A nanobody against a Deinococcus PqqD family protein

A tyrosine on a beta strand, beside a helix bearing leucines and charged side chains, marks this site on a PqqD family protein from Deinococcus. All structures and outcomes here are computed rather than measured, with effects on binding inferred from modelled complexes.

Target sequence: MTLKDSWEAHPDVLVTDLGDELVLLDPRRGEMYSVTGAGSAAWRALPGDLAHLTGAVTAAYDVDAARAGEDLRTLLAELEARGLVWNCQTG

Starting nanobody: QVQLVESGGGLVQAGGSLRLSCAASGISVSDLTMAWYRQDPGKQRALVARITIGGSTNYDDSVKGRFTISRDNAKNTVHLQMNSLKPEDTAVYYCNAADEKLFLSYWGQGTQVTVSS

Co-folded model of the target and the binder:
Amino acid sequence: MTLKDSWEAHPDVLVTDLGDELVLLDPRRGEMYSVTGAGSAAWRALPGDLAHLTGAVTAAYDVDAARAGEDLRTLLAELEARGLVWNCQTG
Amino acid sequence: QVQLVESGGGLVQAGGSLRLSCAASGISVSDLTMAWYRQDPGKQRALVARITIGGSTNYDDSVKGRFTISRDNAKNTVHLQMNSLKPEDTAVYYCNAADEKLFLSYWGQGTQVTVSS
């Protein structure tokens, strides 16, 4: 039995897609955020584990996979702290 | 939690002045690129003024010479001094704080500016 991380967007977050920018509205708190560039590519690839999200970033951008994975881990932690995503264990 | 709270909007006659303030909490304005955007009904938000971490400023052509963005790191605030206001400046103004390393930015709830002729 293998536990697998899966990151998901919180279902109440409203997304406005502006192309190279995603505007994220959390109506629970009246808070608004944007993700751009690699962050928007990662958001669009939700849900998934870090490997899946990193793959979406490296498919869209010419960046080192190890570096992209580390940057995404930091971004996901920040988004989770703000209640925009959550980490689900499956298995 | 990160919050950006705009204030200082209101109704003003053409030719008048307003000073918008953006009070930040949960983040430091010294660590982020700070900006003011405006939004007209039915349109995307447009950059009005930006100040980088290093202090460089950038303005939309329509406001150059009339608006000044400034940052007070000690008070954790950003300001937009709006002089020689025109009816065309009427919009909701939003404060934005961009963490470019995380590809993430934060928005305030906006403050209405209305310039009557």
């Amino acid at each position: 039995m293998t536990l697998k991380d899966s990151w998901e967007a919180h279902p109440d977050v409203l997304v406005t897609d502006l192309g190279d920018e995603l505007v994220l509205l959390d109506p629970r708190r009246g808070e608004m955020y944007s993700v751009t560039g690699a962050g928007s590519a990662a958001w669009r690839a939700l849900p998934g584990d870090l490997a899946h999200l990193t793959g979406a970033v490296t498919a869209a951008y010419d960046v080192d996979a190890a570096r992209a994975g580390e940057d995404l881990r930091t971004l996901l932690a920040e988004l989770e702290a703000r209640g925009l995503v959550w980490n689900c264990q499956t298995g | 939690q990160v919050q950006l709270v705009e204030s200082g909007g209101g109704l003003v006659q053409a030719g008048g002045s307003l000073r918008l303030s953006c009070a930040a909490s949960g983040i430091s304005v010294s660590d982020l690129t700070m900006a003011w955007y405006r939004q007209d009904p039915g349109k995307q938000r447009a950059l009005v003024a930006r100040i980088t971490i290093g202090g460089s400023t950038n303005y939309d052509d329509s406001v150059k010479g009339r608006f000044t963005i400034s940052r007070d790191n000690a008070k954790n605030t950003v300001h937009l001094q709006m002089n020689s206001l025109k009816p065309e400046d009427t919009a909701v103004y939003y404060c934005n704080a961009a963490d470019e390393k995380l590809f993430l930015s934060y928005w305030g709830q906006g403050t209405q500016v209305t310039v009557s002729s």

Numbering runs sequentially along each chain, without an antibody scheme. The binder's CDR3 loop lies along the target strand carrying that tyrosine, Tyr33, with backbone hydrogen bonds from binder Phe103, Ser105 and Trp107 to target Thr36, Ser34 and Met32. Every substitution is in the binder, and each variant is built on and compared with the reference, the best design so far.

Is Phe103 to Leu with Tyr106 to Phe expected to enhance or reduce affinity?

Result: It is expected to reduce it greatly. Phe103 rests against the target's Thr36 and Ala38, while Tyr106 touches target Tyr33 and hydrogen bonds to Glu78. The variant removes a ring and a hydroxyl, but the model cannot place it reliably, so neither loss can be singled out.

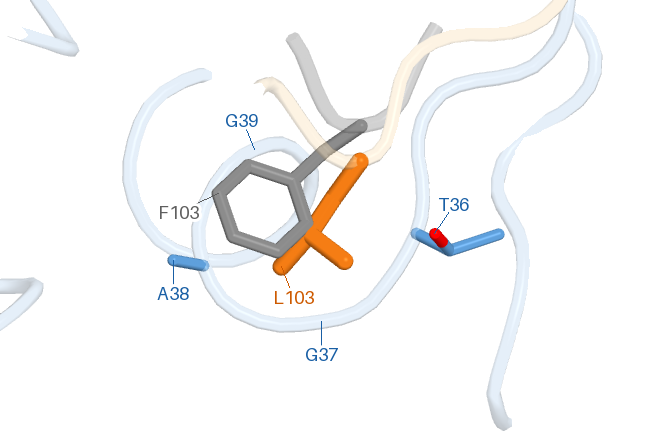
Phe103 to Leu near target Thr36 and Ala38, with the old side chain gray, the new one orange and target residues blue. Throughout, dashed lines are the polar contacts of just the one model drawn; the text goes by what most predictions agree on, which may be fewer bonds.

In the model, does Leu102 to Trp with Phe103 to Leu tighten or loosen the complex?

Result: It loosens the modelled complex sharply. Leu102 lies against Thr74 and Leu75 of the target helix, where tryptophan may be too bulky. No dependable arrangement emerges, and Leu103 could equally be responsible.

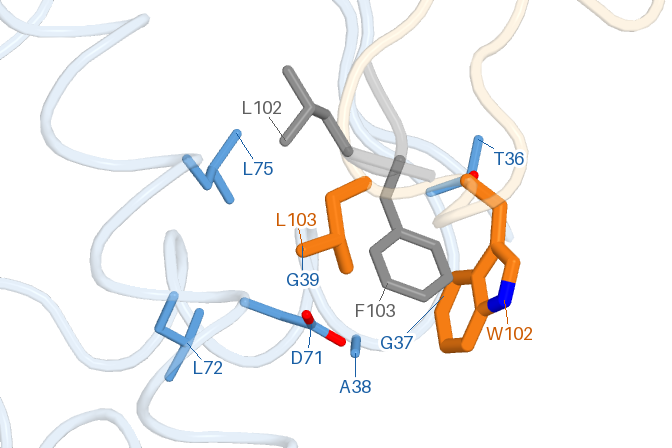
Leu102 to Trp and Phe103 to Leu near target Thr36, Ala38, Asp71 and Leu75.

In what direction, if any, would Phe103 to Gly with Leu104 to Phe move predicted binding?

Result: Upward, and this variant becomes the reference. Gly103 gives up the side-chain packing but keeps the backbone bond to target Thr36. Phe104 retains leucine's contacts with target Leu75, Glu78 and Leu79 and also reaches Tyr33, Val35 and Leu84. Binder Lys101 gains a salt bridge to target Asp71 and binder Gln1 a hydrogen bond to target Glu31, while binder Val2 leaves target Arg82. The ring plausibly fills the pocket between strand and helix better, though the gain belongs to the pair.

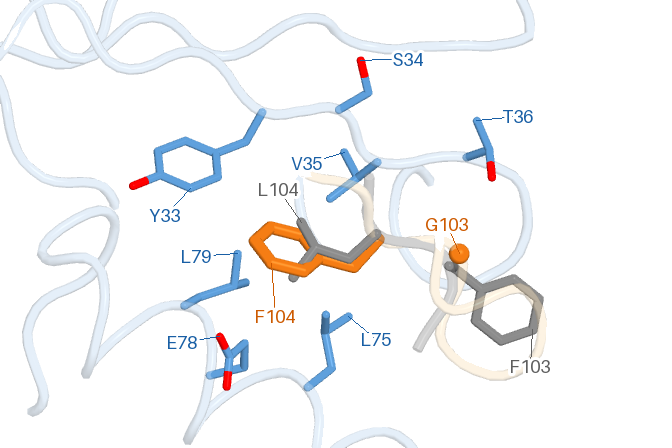
Phe103 to Gly and Leu104 to Phe among target Tyr33, Val35, Thr36, Leu75 and Leu79.

Is the Phe104 to Tyr variant predicted to bind worse than the reference?

Result: Yes, far worse. Its placement is too uncertain to give contacts. Phe104 sits in largely hydrophobic surroundings, so the added hydroxyl probably lacks room or a hydrogen-bond partner.

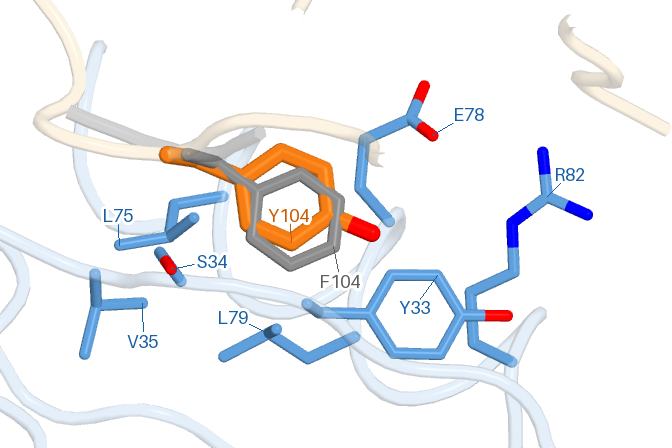
Phe104 to Tyr near target Tyr33, Val35, Leu75 and Leu79.

What impact does Gly103 to Gln with Phe104 to Val have on computed binding strength?

Result: It falls steeply, with no trustworthy binding geometry. Valine is probably too short to span the pocket as Phe104 does, and glutamine adds bulk beside the backbone bond to target Thr36. Either could contribute.

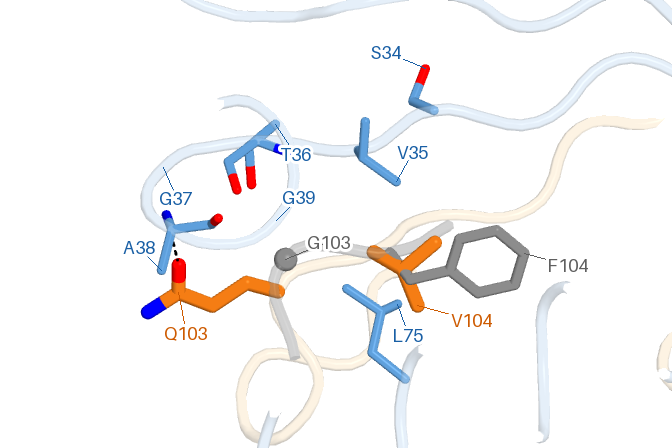
Gly103 to Gln and Phe104 to Val near target Val35, Thr36, Ala38 and Leu75.

Is Ser105 to Glu expected to enhance or reduce affinity?

Result: A large reduction is expected. Ser105 pairs with target Ser34 through its backbone, which glutamate could do in principle, yet no reliable complex appears. The longer, negative side chain may crowd the strand or repel the target's nearby Glu21.

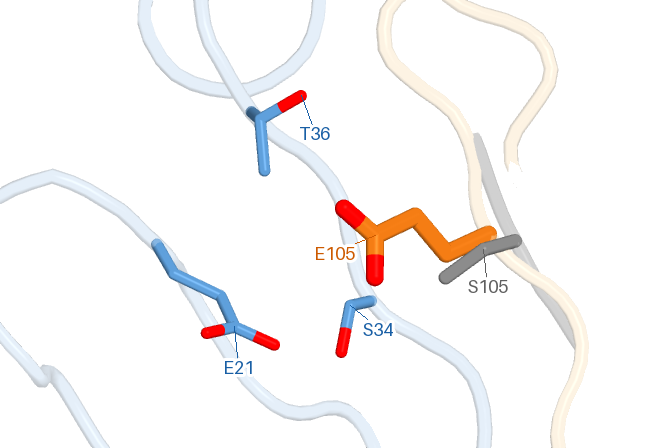
Ser105 to Glu beside target Glu21, Ser34 and Thr36.

In the model, does Phe104 to Arg tighten or loosen the complex?

Result: It loosens it severely, leaving the binder's position uncertain. Arginine would bring a charge to where the ring meets the target's Leu75 and Leu79, and burying it is likely costly even with Glu78 nearby.

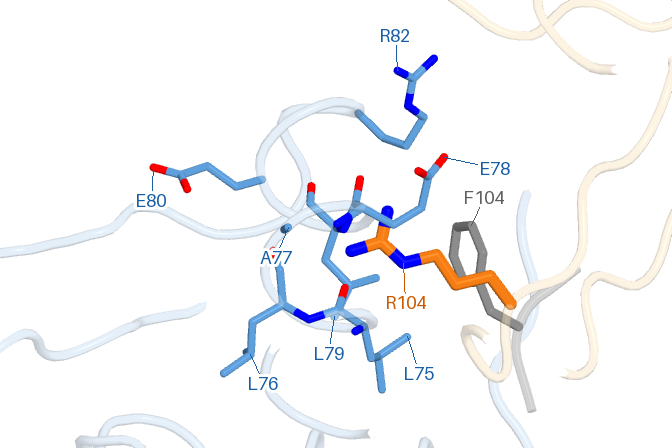
Phe104 to Arg, laid onto the earlier design's pose, near target Leu75, Glu78, Leu79 and Arg82.

Which way, if any, would Ser105 to Gly with Tyr106 to Pro move predicted binding?

Result: Steeply downward, with no credible arrangement to inspect. Glycine adds flexibility at the bond to target Ser34, while proline restricts the backbone and removes the ring that meets target Tyr33. Together they may disrupt the strand pairing.

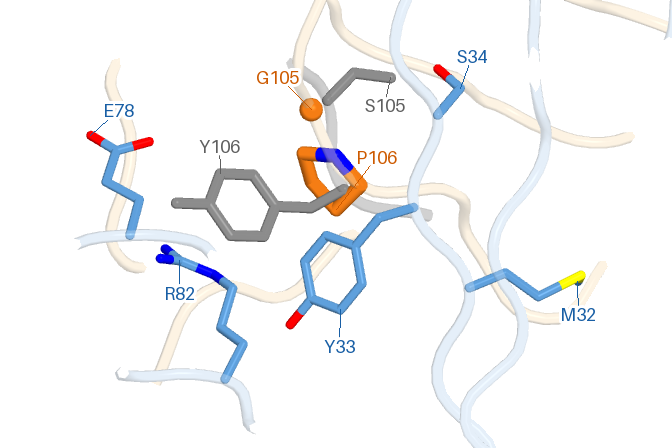
Ser105 to Gly and Tyr106 to Pro near target Tyr33, Ser34 and Glu78.

Is the variant with Lys101 to Arg and Ser105 to Trp predicted to bind worse than the reference?

Result: Yes, much worse. Arg101 keeps the salt bridge to target Asp71 and packs against it, but approaches the like-charged Arg67. Trp105 keeps its backbone bond and adds packing with target Glu21, Ser34 and Thr36. However, binder Trp107 loses its backbone bond to target Met32, and binder Gln1 its bond to target Glu31. The added bulk may pry the end of the paired strands apart.

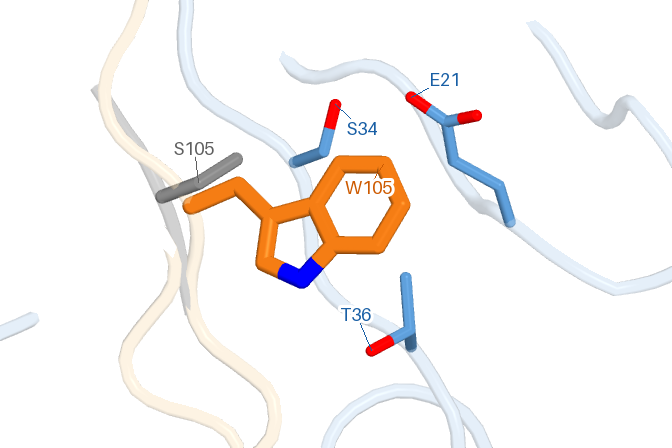
Ser105 to Trp beside target Glu21, Ser34 and Thr36.

How does Leu102 to Thr with Phe104 to Trp affect computed binding strength?

Result: It drops heavily, and the model settles on no reliable complex. Threonine offers less hydrophobic surface to target Leu75 than leucine does, and tryptophan may overfill the pocket. Their effects cannot be separated.

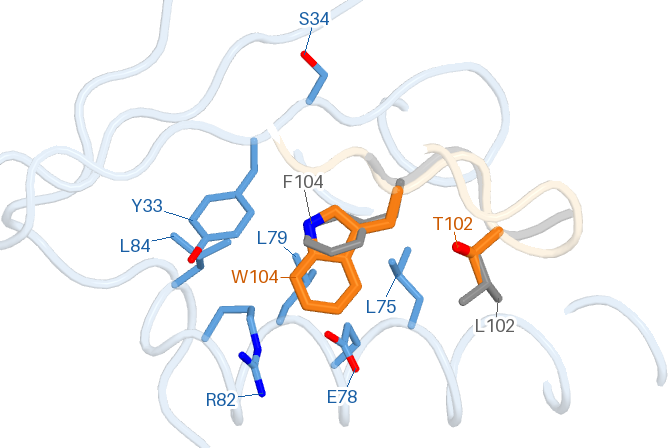
Leu102 to Thr and Phe104 to Trp, laid onto the earlier design's pose, near target Tyr33, Leu75 and Leu79.

Is Phe104 to Lys with Tyr106 to Ile expected to enhance or reduce affinity?

Result: It is expected to reduce it strongly. Both rings that touch target Tyr33 are gone, and the new contacts are uncertain. Lysine probably suits the hydrophobic pocket as poorly as arginine, though Ile106 may share the cost.

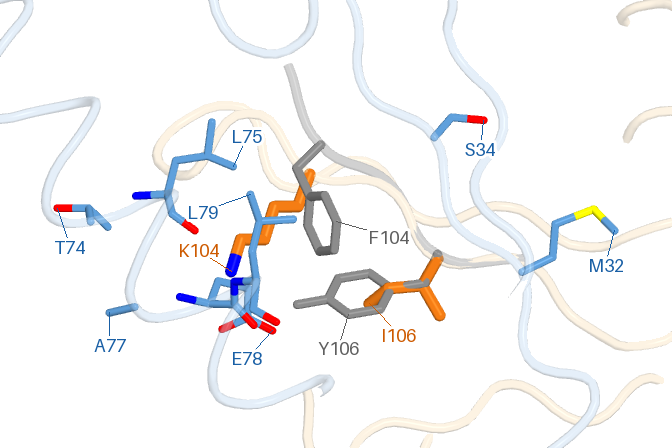
Phe104 to Lys and Tyr106 to Ile, laid onto the earlier design's pose, near target Ser34, Leu75, Glu78 and Leu79.

In the model, does Leu102 to Trp with Phe104 to Ser tighten or loosen the complex?

Result: It loosens it greatly, again without a dependable placement. Serine would leave the pocket mostly empty, and extra bulk at binder position 102 apparently cannot compensate.

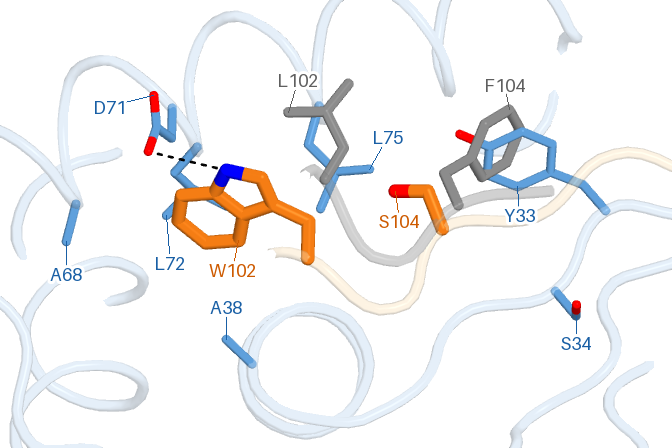
Leu102 to Trp and Phe104 to Ser near target Tyr33, Ala38, Asp71 and Leu75.

In what direction, if any, would Gly103 to Leu move predicted binding?

Result: Far downward. Leu103 keeps the backbone bond and adds packing with target Thr36, Gly37 and Ala38, and binder Leu102 now touches target Glu78. But the salt bridge from binder Lys101 to target Asp71 disappears. It is also absent with the original Phe103, suggesting that glycine lets the loop adopt a shape that reaches Asp71.

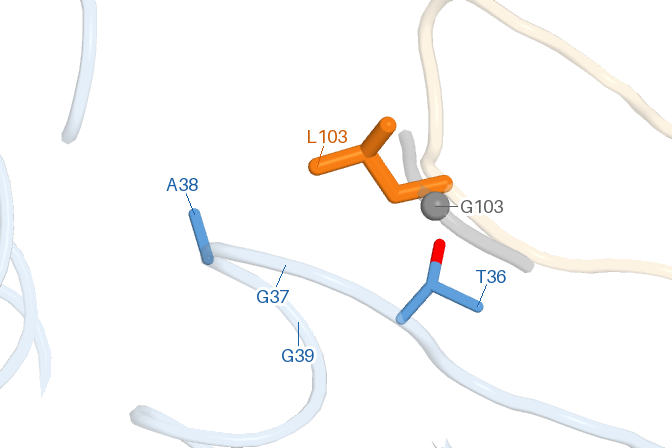
Gly103 to Leu against target Thr36, Gly37 and Ala38.

Is the variant with Leu102 to Phe and Tyr106 to Val predicted to bind worse than the reference?

Result: Yes, by a wide margin. Phe102 leaves target Thr74, keeps Leu75, and meets Ala38, Gly39, Asp71 and Leu72, with a backbone bond to Gly39. Val106 still touches target Tyr33 but cannot hydrogen bond to Glu78. Binder Lys101 gains packing with target Asp71, while binder Gln44 leaves target Leu18. These contacts do not readily explain so large a drop.

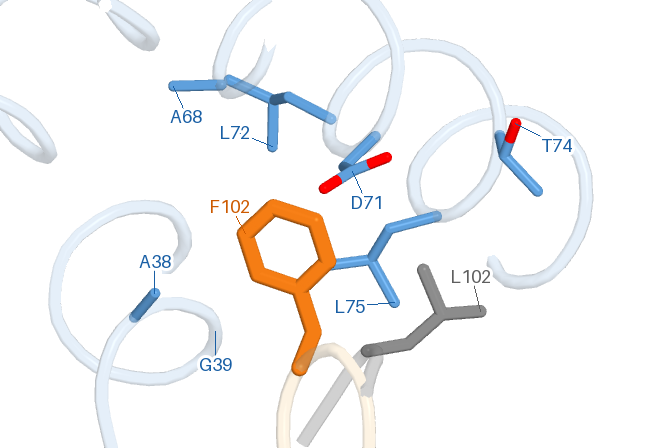
Leu102 to Phe among target Ala38, Gly39, Asp71, Leu72 and Leu75.

What impact does Lys101 to Arg alone have on computed binding strength?

Result: It increases, and Arg101 is carried forward. Arginine keeps the salt bridge and also packs against target Asp71. Its broad charged group seems to outweigh the proximity of target Arg67 and the lost contact between binder Gln44 and target Leu18. This points to Trp105 as the liability when the two were combined.

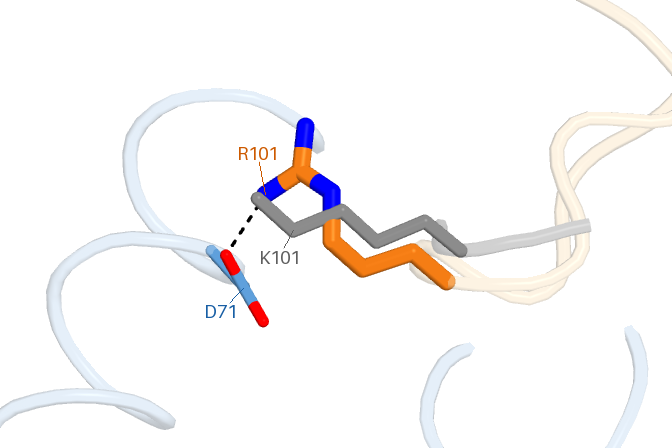
Lys101 to Arg beside target Asp71.

Is Asp99 to Asn with Tyr106 to Met expected to enhance or reduce affinity?

Result: It is expected to enhance it, and both substitutions join the reference. Binder position 99 has no stable target contact before or after. Met106 keeps the packing with target Tyr33 without the hydrogen bond to Glu78, so that bond appears dispensable. Binder Phe104 gains target Arg82, and binder Gln44 returns to target Leu18. Flexible methionine may help the loop settle, or removing a negative charge may suit this acidic helix, but neither is tested alone.

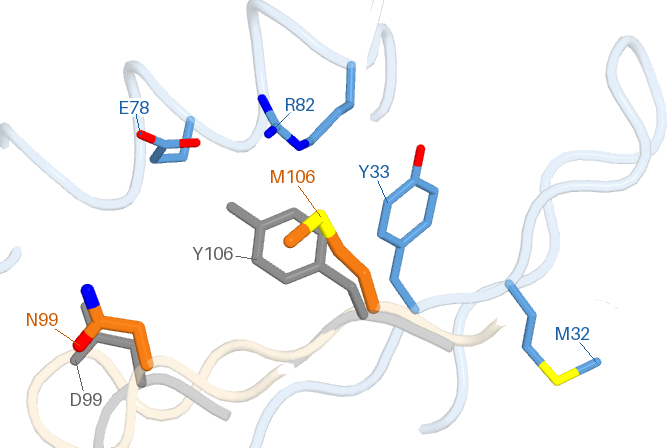
Asp99 to Asn and Tyr106 to Met, shown with target Met32, Tyr33, Glu78 and Arg82.

In the model, does Ile27 to Leu with Phe104 to Ile tighten or loosen the complex?

Result: It loosens it considerably. Binder position 27, in CDR1, only grazes target Arg82 with either residue. Ile104 touches target Val35, Leu75 and Leu79 but lacks the ring's contacts with Tyr33, Glu78 and Arg82, and binder Gln44 again leaves target Leu18. The shorter reach at 104 is the likelier cause, though it is not isolated.

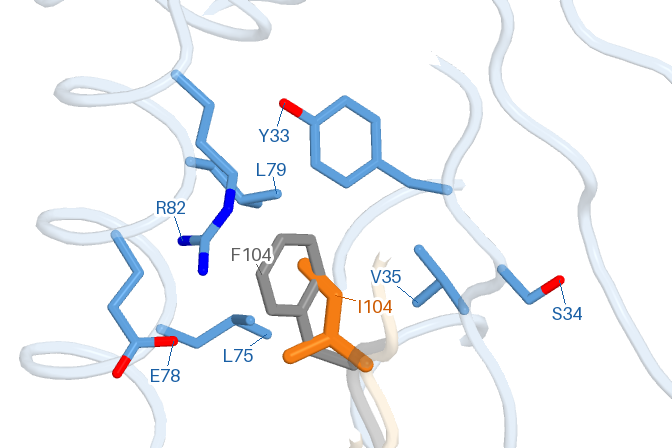
Phe104 to Ile among target Tyr33, Val35, Leu75, Leu79 and Arg82.

Which way, if any, would Thr52 to Asp move predicted binding?

Result: It stays about where it is, and the reference keeps Thr52. Neither residue at this CDR2 position makes a lasting target contact, which probably explains the indifference.

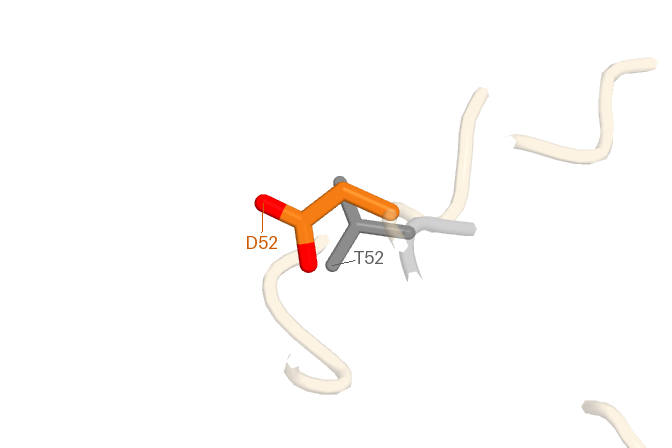
Thr52 to Asp, with no target residue close enough to be drawn.

The best design overall carries Asp99 to Asn, Lys101 to Arg, Phe103 to Gly, Leu104 to Phe and Tyr106 to Met. It is predicted to bind far better than the start, with a confidently modelled interface.

Final nanobody: QVQLVESGGGLVQAGGSLRLSCAASGISVSDLTMAWYRQDPGKQRALVARITIGGSTNYDDSVKGRFTISRDNAKNTVHLQMNSLKPEDTAVYYCNAANERLGFSMWGQGTQVTVSS

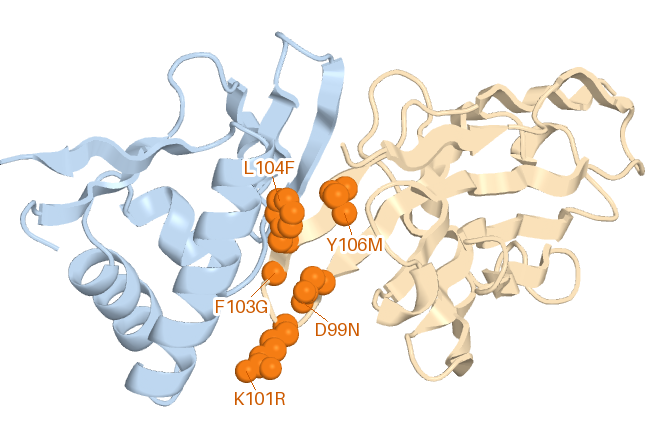
The whole final complex, with the target pale blue, the binder pale orange and side chains that differ from the start as orange spheres.

For this target, the predictions favor a CDR3 that pairs with the strand and sets a phenylalanine against the helix. Binder Gly103, Ser105 and framework Trp107 supply backbone bonds to target Thr36, Ser34 and Met32. Binder Phe104 fits among target Tyr33, Leu75, Glu78, Leu79 and Arg82, and every replacement tried for it fares far worse, alone or in a pair.

Around this core, the models favor arginine at binder position 101 for target Asp71, leucine at 102 for target Thr74 and Leu75, and methionine at 106 for target Tyr33, this last tested only alongside Asn99. Framework Val2, Gln44, Arg45 and Gln109 add contacts with target Arg82, Leu18, Met32 and Gly30, respectively. The predictions argue against a hydroxyl or charge at binder position 104, leucine in place of Gly103, and bulk or negative charge at 105. Added contacts are a poor guide when they cost the strand pairing or the salt bridge.